The target is a bacterial addiction module antidote protein of the HigA family.

Target sequence: MDNLKFTPVHPGEILLEDFLEPMGISQEQLAQDIAVSARRIGEVIRGKRPIAADLSLRLSRYFGLSERFWLNLQARYDLEVEKDRLAERLESEVKVRSIGQMAPMPA

Starting nanobody, numbered sequentially along the chain: QLQLVESGGGLVQAGGSMRLSCAASGSTISDIVGWHRQAPGKQRELVAAIGKYVTIYDDSVKGRFTISRDNTKNTVYLQMNSLKVEDTAVYYCARVVPPNLSGGDYWGQGTQVTVSS

Modelled complex:
């Protein structure tokens, strides 16, 4: 039975659960404080919109984090989602070439 | 009512290692929890914090300290490697909340870490 796959955690869920909720910051308050629309914040939190570079800069400044913090979370999420979508296909469709294992070309 | 108790401090030589423990009782740790430290005559500062998904470190400890959580033991750990004399402080474990929230600023006795040269 192969049901051990896990849903990757979107950066929006991290923003909500690790930052906003513990700090008592509403989505509307965050949107005002970083000068973005509340709709954009809501879409990110619901996992419908990625954290792009401009939002990463605004959030990182707001929370006092490295400017790459949110982009790194987004990249991790994107990779996990794509690995889940590819499943067995990555291993079956894509050859592995290692530097020390190159086979001689047949004549 | 969540209570957090620090332990694990002591005397260690520079370059050494030490692990601090932050045991929770009364309820489950569900908020972001941080290790703070205060050296004599200085303000308390956040050292590291751990949430459900992320960890955060002060620049002065990155690469040397690791915060972790064991939910089965309801405990947060701070593993401190490559200790320096400037790491000498009382270390406190607390929820990371605004200082003016009721119950959010409660500080225990802390645990002393002394790093000798």
């Amino acid at each position: 039975m192969d049901n051990l796959k896990f849903t990757p955690v979107h950066p929006g869920e991290i923003l909500l659960e690790d930052f906003l909720e513990p700090m008592g910051i509403s989505q509307e308050q965050l949107a005002q404080d970083i000068a973005v629309s509340a709709r954009r914040i809501g879409e990110v939190i619901r996992g419908k919109r990625p954290i792009a570079a401009d939002l990463s800069l605004r959030l990182s400044r707001y929370f006092g984090l490295s400017e790459r913090f949110w982009l790194n979370l987004q990249a991790r999420y994107d990779l996990e989602v794509e690995k889940d979508r590819l499943a067995e296909r990555l291993e079956s469709e894509v050859k592995v070439r290692s530097i020390g294992q190159m086979a001689p070309m047949p004549a | 009512q969540l209570q957090l108790v620090e332990s694990g401090g002591g005397l260690v030589q520079a370059g050494g290692s030490m692990r601090l423990s932050c045991a929770a009782s009364g309820s489950t740790i569900s908020d972001i929890v941080g290790w703070h430290r205060q050296a004599p005559g200085k303000q308390r500062e956040l050292v590291a914090a751990i949430g459900k998904y992320v960890t955060i470190y002060d620049d002065s400890v990155k690469g040397r300290f690791t915060i972790s959580r064991d939910n089965t033991k309801n405990t947060v750990y701070l593993q401190m490697n490559s200790l320096k004399v400037e790491d000498t402080a009382v270390y406190y474990c607390a929820r990371v909340v605004p200082p003016n929230l009721s119950g959010g600023d409660y500080w225990g006795q802390g645990t002393q870490v002394t790093v000798s040269s």

All the structures and binding effects here are computed, and none has been measured.

## Mutant 1: V54N/I56V

The way I read the prediction, V54N/I56V is a large loss for binding. In the starting binder's CDR2, V54 rests against target D18, F19, F69 and L73, with a backbone hydrogen bond to D18, while I56 lies against target F19 and L65. The mutant has no reliable pose. A polar amide and a shorter side chain probably suit this greasy patch poorly, so the starting sequence remains the working design.

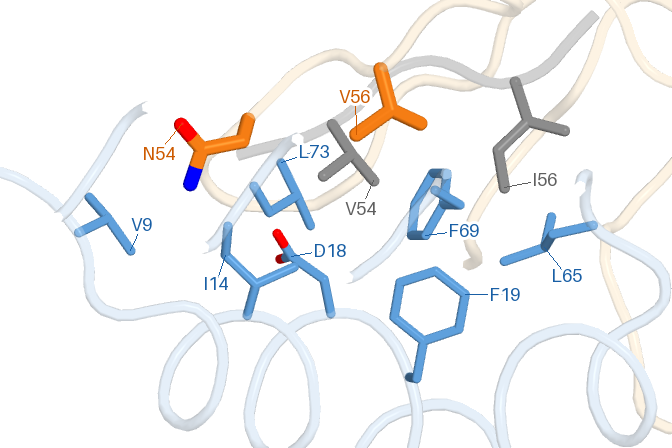
V54N/I56V near target F19, L65, F69 and L73, with old side chains gray, new ones orange and target residues blue. Each close-up shows one of several predicted models, with close polar atoms joined by dashes; the discussion ignores those that don't recur across predictions.

## Mutant 2: I32F/G51H/V54K/V97M

The model suggests that I32F/G51H/V54K/V97M leaves affinity far lower than before. Binder I32 in CDR1 originally meets target P22, G51 grazes target D18, and V97 in CDR3 has no steady partner. The mutant cannot be placed with confidence. I suspect the lysine, which brings a charge to the hydrophobic patch, but any of the four could contribute.

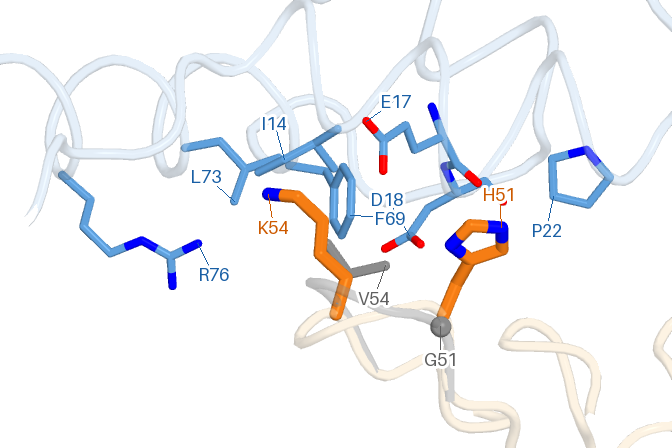
V54K/G51H laid onto the earlier pose, near target D18, F69 and L73.

## Mutant 3: G51P/I56V

When introduced into this binder, G51P/I56V impairs predicted binding. No dependable pose emerges, so the reasons are inferred. Proline may constrain the CDR2 backbone beside target D18, and valine has one carbon fewer to offer target F19 and L65.

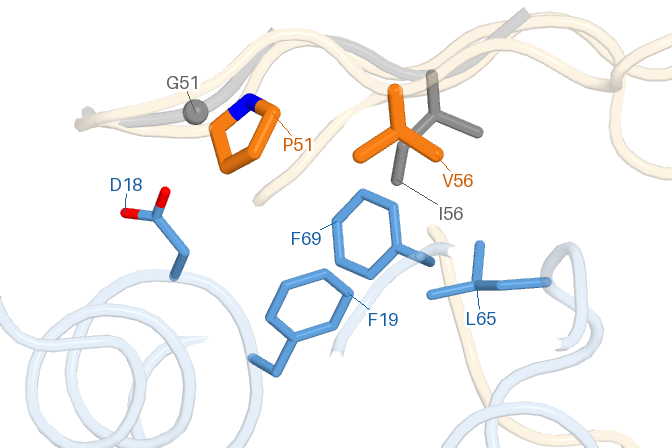
G51P/I56V with target D18, F19, L65 and F69.

## Mutant 4: V54Y/T55N

As I see it, V54Y/T55N is a predicted loss. Binder T55 only brushes target F69, whereas V54 is closely surrounded. The new placement is uncertain, but a tyrosine ring may be too bulky for the space valine fills.

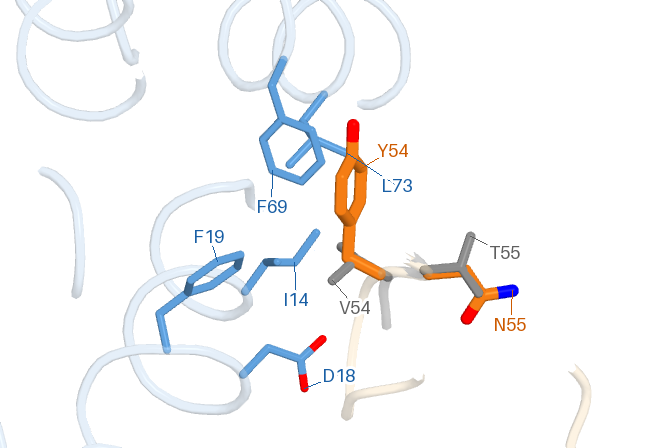
V54Y/T55N laid onto the earlier pose, beside target F19, F69 and L73.

## Mutant 5: S30N/Y53H

The model puts affinity higher with S30N/Y53H. Like the tyrosine, binder H53 lies against target V9, I14, E17 and D18 and makes a backbone hydrogen bond to D18. It gives up target E13 and adds a second hydrogen bond to D18, so the smaller ring may position its donor better for that carboxylate.

Binder N30 picks up a faint contact with target P22, while I32 gains target D18 and I56 gains target F69. Neither change is tested alone, and both enter the working design.

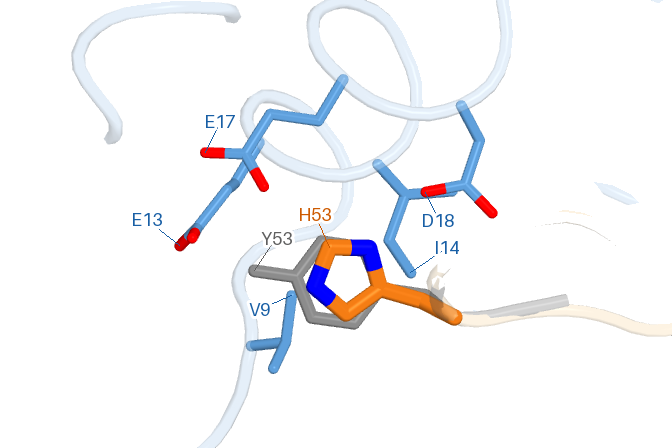
Y53H among target V9, E13, I14, E17 and D18.

## Mutant 6: I32R/V54N

Introducing I32R/V54N is predicted to impair binding severely. In the working design, I32 leans on target D18 and F19, and V54 nestles among target I14, D18, F19, F69 and L73. The mutant finds no convincing pose, plausibly because both of these nonpolar neighbors of F19 become polar or charged.

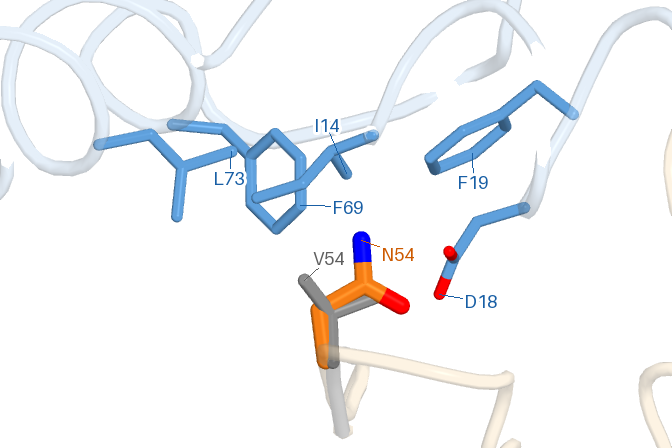
V54N laid onto the earlier pose, facing target I14, F19, F69 and L73.

## Mutant 7: G51Y/V96I

I read G51Y/V96I as a large computed loss. Binder G51 and V96 only skim target D18 and M23, respectively, and there is no trustworthy new pose to compare. Replacing glycine with a whole aromatic ring is the more drastic change and may crowd CDR2.

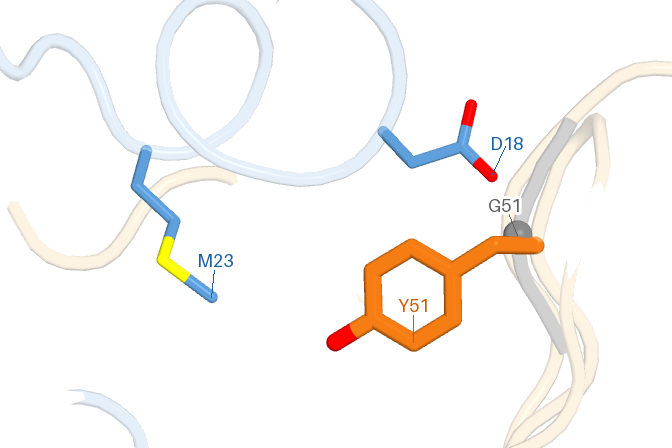
G51Y with target D18 and M23.

## Mutant 8: N100Y/L101F

The model suggests that N100Y/L101F lowers affinity. In CDR3, N100 sits against target F63, which Y100 hardly reaches. Binder F101 settles on target L65, where leucine made only light contact, and H53 gains a hydrogen bond to target E17. Those gains apparently fail to offset the looser fit at F63.

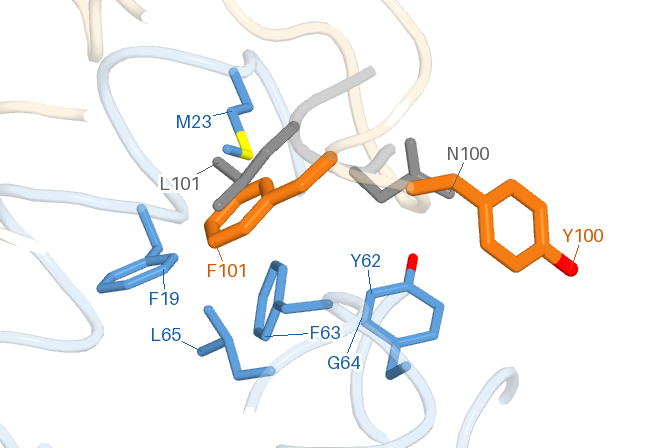
N100Y/L101F near target M23, Y62, F63 and L65.

## Mutant 9: I32K/H53Y

In this binder, I32K/H53Y sharply impairs modelled binding. Binder K32 merely grazes target D18, F19, P22 and M23, losing isoleucine's close fit against the first two. Y53 recovers its hydrogen bond to target E13 but drops the extra one to D18, and V54 loses target L73. Undoing the histidine and putting a charge beside target F19 may both cost something.

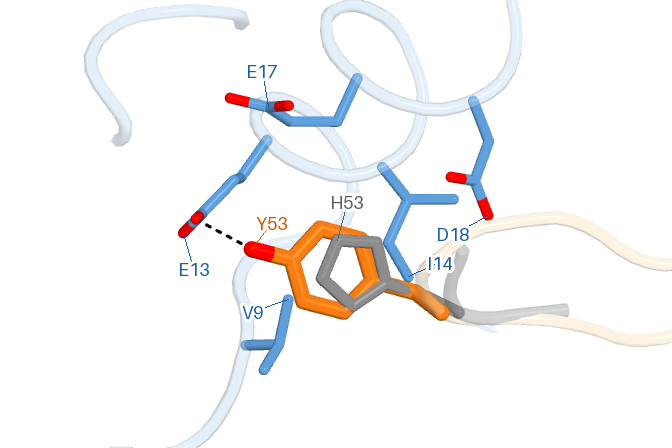
H53Y beside target E13, E17 and D18.

## Mutant 10: I32Y/V54Q/I56Y/V96M

To my eye, I32Y/V54Q/I56Y/V96M is a major predicted loss. Binder I32, V54 and I56 all bear on target F19, with V96 at the edge of target M23. No reliable pose survives, perhaps because the three aliphatic side chains around F19 all become larger and more polar.

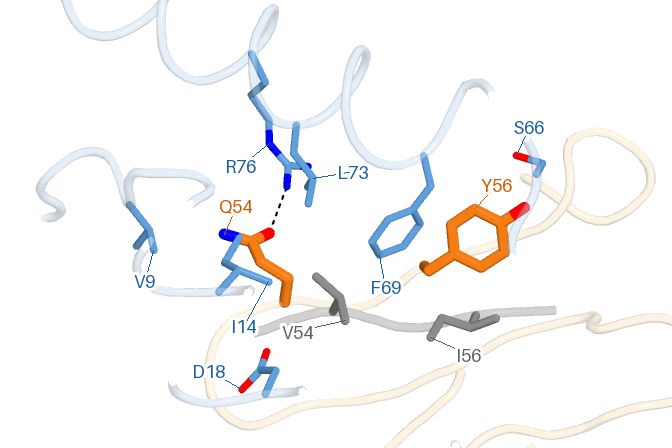
V54Q/I56Y near target I14, D18, F69 and L73.

## Mutant 11: I32L/V96I/P98S/D105A

According to the model, I32L/V96I/P98S/D105A leaves affinity higher than before. Binder L32 keeps target F19 but lets go of D18, I96 still only brushes target M23, and position 105 has no steady contact either way. S98 loosens proline's hold on M23, yet neighboring P99 gains target M23 and I25, and binder D31 gains target P22.

My guess is that removing one of two consecutive prolines lets CDR3 seat the other better, although nothing isolates that effect. All four changes carry forward.

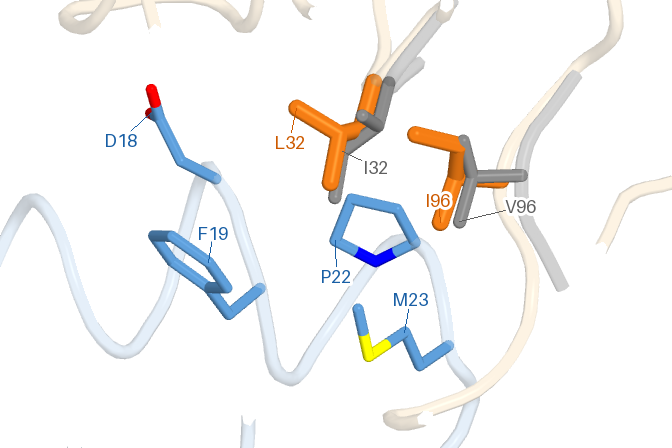
I32L/V96I with target D18, F19, P22 and M23.

## Mutant 12: V54I/T55I/R95Q/L101W

Adding V54I/T55I/R95Q/L101W has essentially no effect on predicted binding. Binder W101 extends beyond target L65 to F19 and M23 and hydrogen bonds to the F63 backbone. However, I54 loses target I14 and L73, and I55 and Q95 shed faint contacts with target F69 and P22.

Elsewhere, binder L32 and I56 leave target F19, L32 replaces D31 at target P22, and K52 closes on target E17. The trades seem to cancel, and the working design is unchanged.

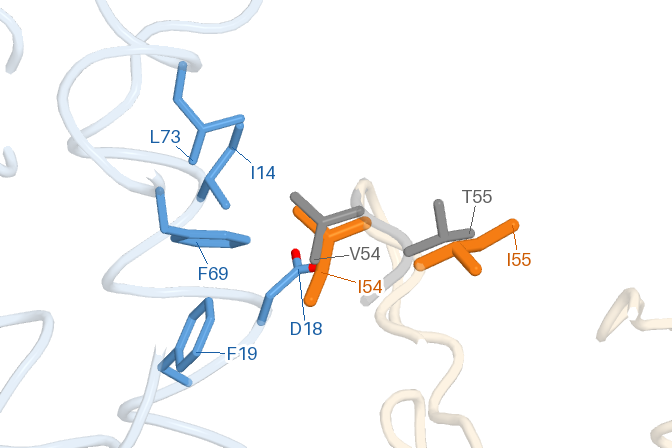
V54I/T55I beside target I14, F19, F69 and L73.

## Mutant 13: L32I/R95H/I96F/P99N

My reading is that L32I/R95H/I96F/P99N is a heavy loss in computed binding. Binder P99 fits against target M23, I25, Y62 and F63, whereas N99 holds nothing steadily, nor does H95. The pose shifts, with F96 meeting target F19, M23 and L65, I32 regaining target D18, and S98 reaching target F63.

Meanwhile, binder V54 and I56 lose target F19, and H53 loses a hydrogen bond to target D18. The new contacts appear to be poor compensation for disturbing both CDR2 and CDR3.

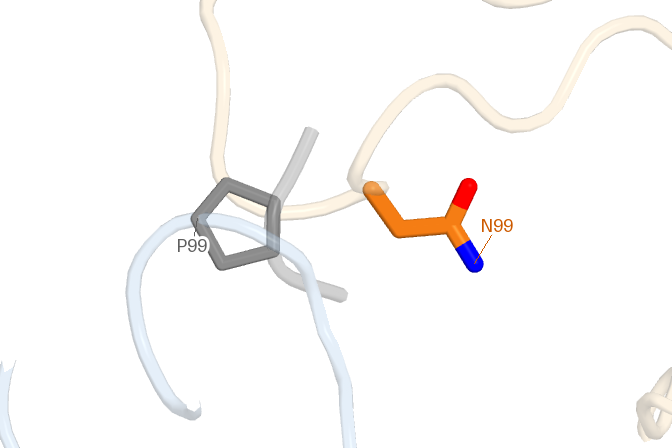
P99N with the old binder laid onto the new pose and no target residue near enough to draw.

## Mutant 14: G51K/H53K/V54W/I96H

The model has affinity falling steeply with G51K/H53K/V54W/I96H. Binder H53 and V54 normally share target I14 and D18, while G51 and I96 lightly touch target D18 and M23. The mutant's placement is unresolved. Lysines might seem attractive near an acidic helix, but together with tryptophan they probably spoil the loop's close fit.

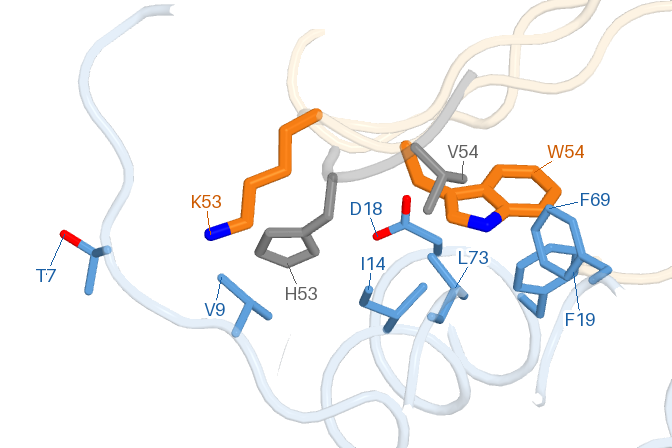
H53K/V54W laid onto the earlier pose, near target V9, I14, D18 and F69.

## Mutant 15: H53R/S98M

Once introduced, H53R/S98M is expected to impair binding greatly. Binder S98 has just a glancing contact with target M23 to lose, whereas H53 supplies both packing and hydrogen bonds at target D18. Without a credible pose, I can only infer that arginine's charge does not substitute for a compact ring.

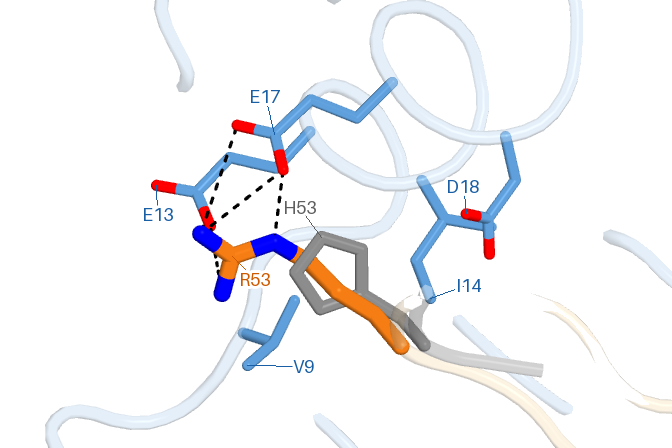
H53R among target V9, E13, I14, E17 and D18.

## Mutant 16: V33I/V97T

The way I see it, V33I/V97T is a predicted gain for binding. Binder position 33 has no steady target contact before or after, and T97 skims target P22 and M23 just as valine does. K52 gains packing against target E17, while D31, L32 and P99 lose theirs against target P22, F19 and M23, respectively. These contacts do not explain the improvement. Both changes are kept.

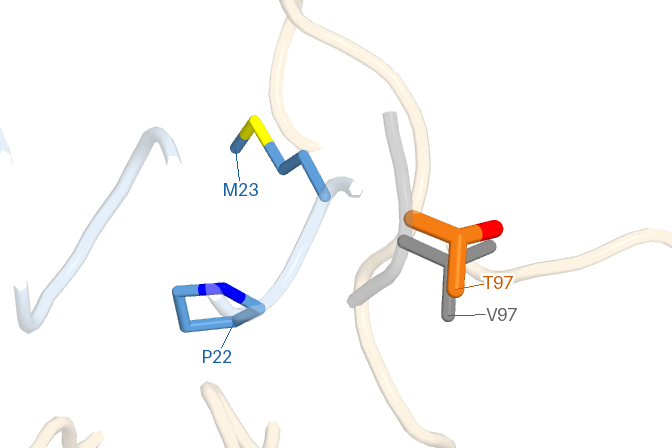
V97T beside target P22 and M23.

## What the predictions favor

Mutant 16 is the best design overall. It carries S30N/I32L/V33I/Y53H/V96I/V97T/P98S/D105A, has a confidently modelled interface, and is predicted to bind far better than the start.

Final sequence: QLQLVESGGGLVQAGGSMRLSCAASGSTINDLIGWHRQAPGKQRELVAAIGKHVTIYDDSVKGRFTISRDNTKNTVYLQMNSLKVEDTAVYYCARITSPNLSGGAYWGQGTQVTVSS

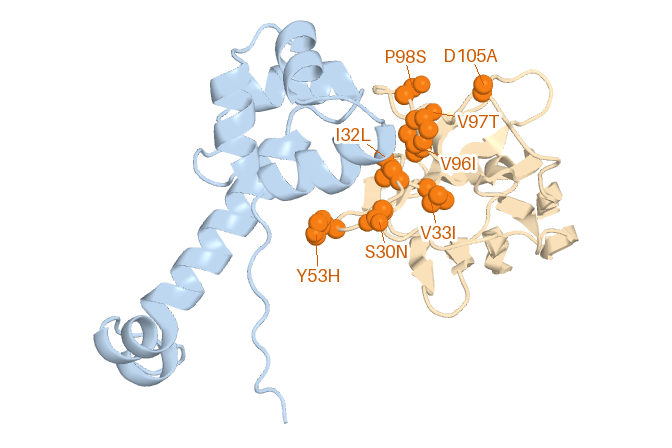
The final complex, with the target pale blue, the binder pale orange and side chains that differ from the start as orange spheres.

The predictions favor an interface carried by CDR2. Binder K52 forms a salt bridge with target E17, and the compact H53 ring covers target V9 and I14 while hydrogen bonding to E17 and D18. Next to them, branched aliphatic side chains fit best, with V54 against target I14, D18 and F19, and I56 against target F19, L65 and F69. In CDR3, the favored residues are proline at 99, against target I25, Y62 and F63, and a hydrophobe at 101, against target L65. Isoleucine or leucine suits binder position 32.

On the binder, the predictions argue against replacing G51 or P99, putting polar or aromatic residues at 54, shortening I56, or placing long cationic side chains at 32 or 53. Each of those changes comes bundled with others, so I put most trust in the warnings that recur, at positions 51 and 54.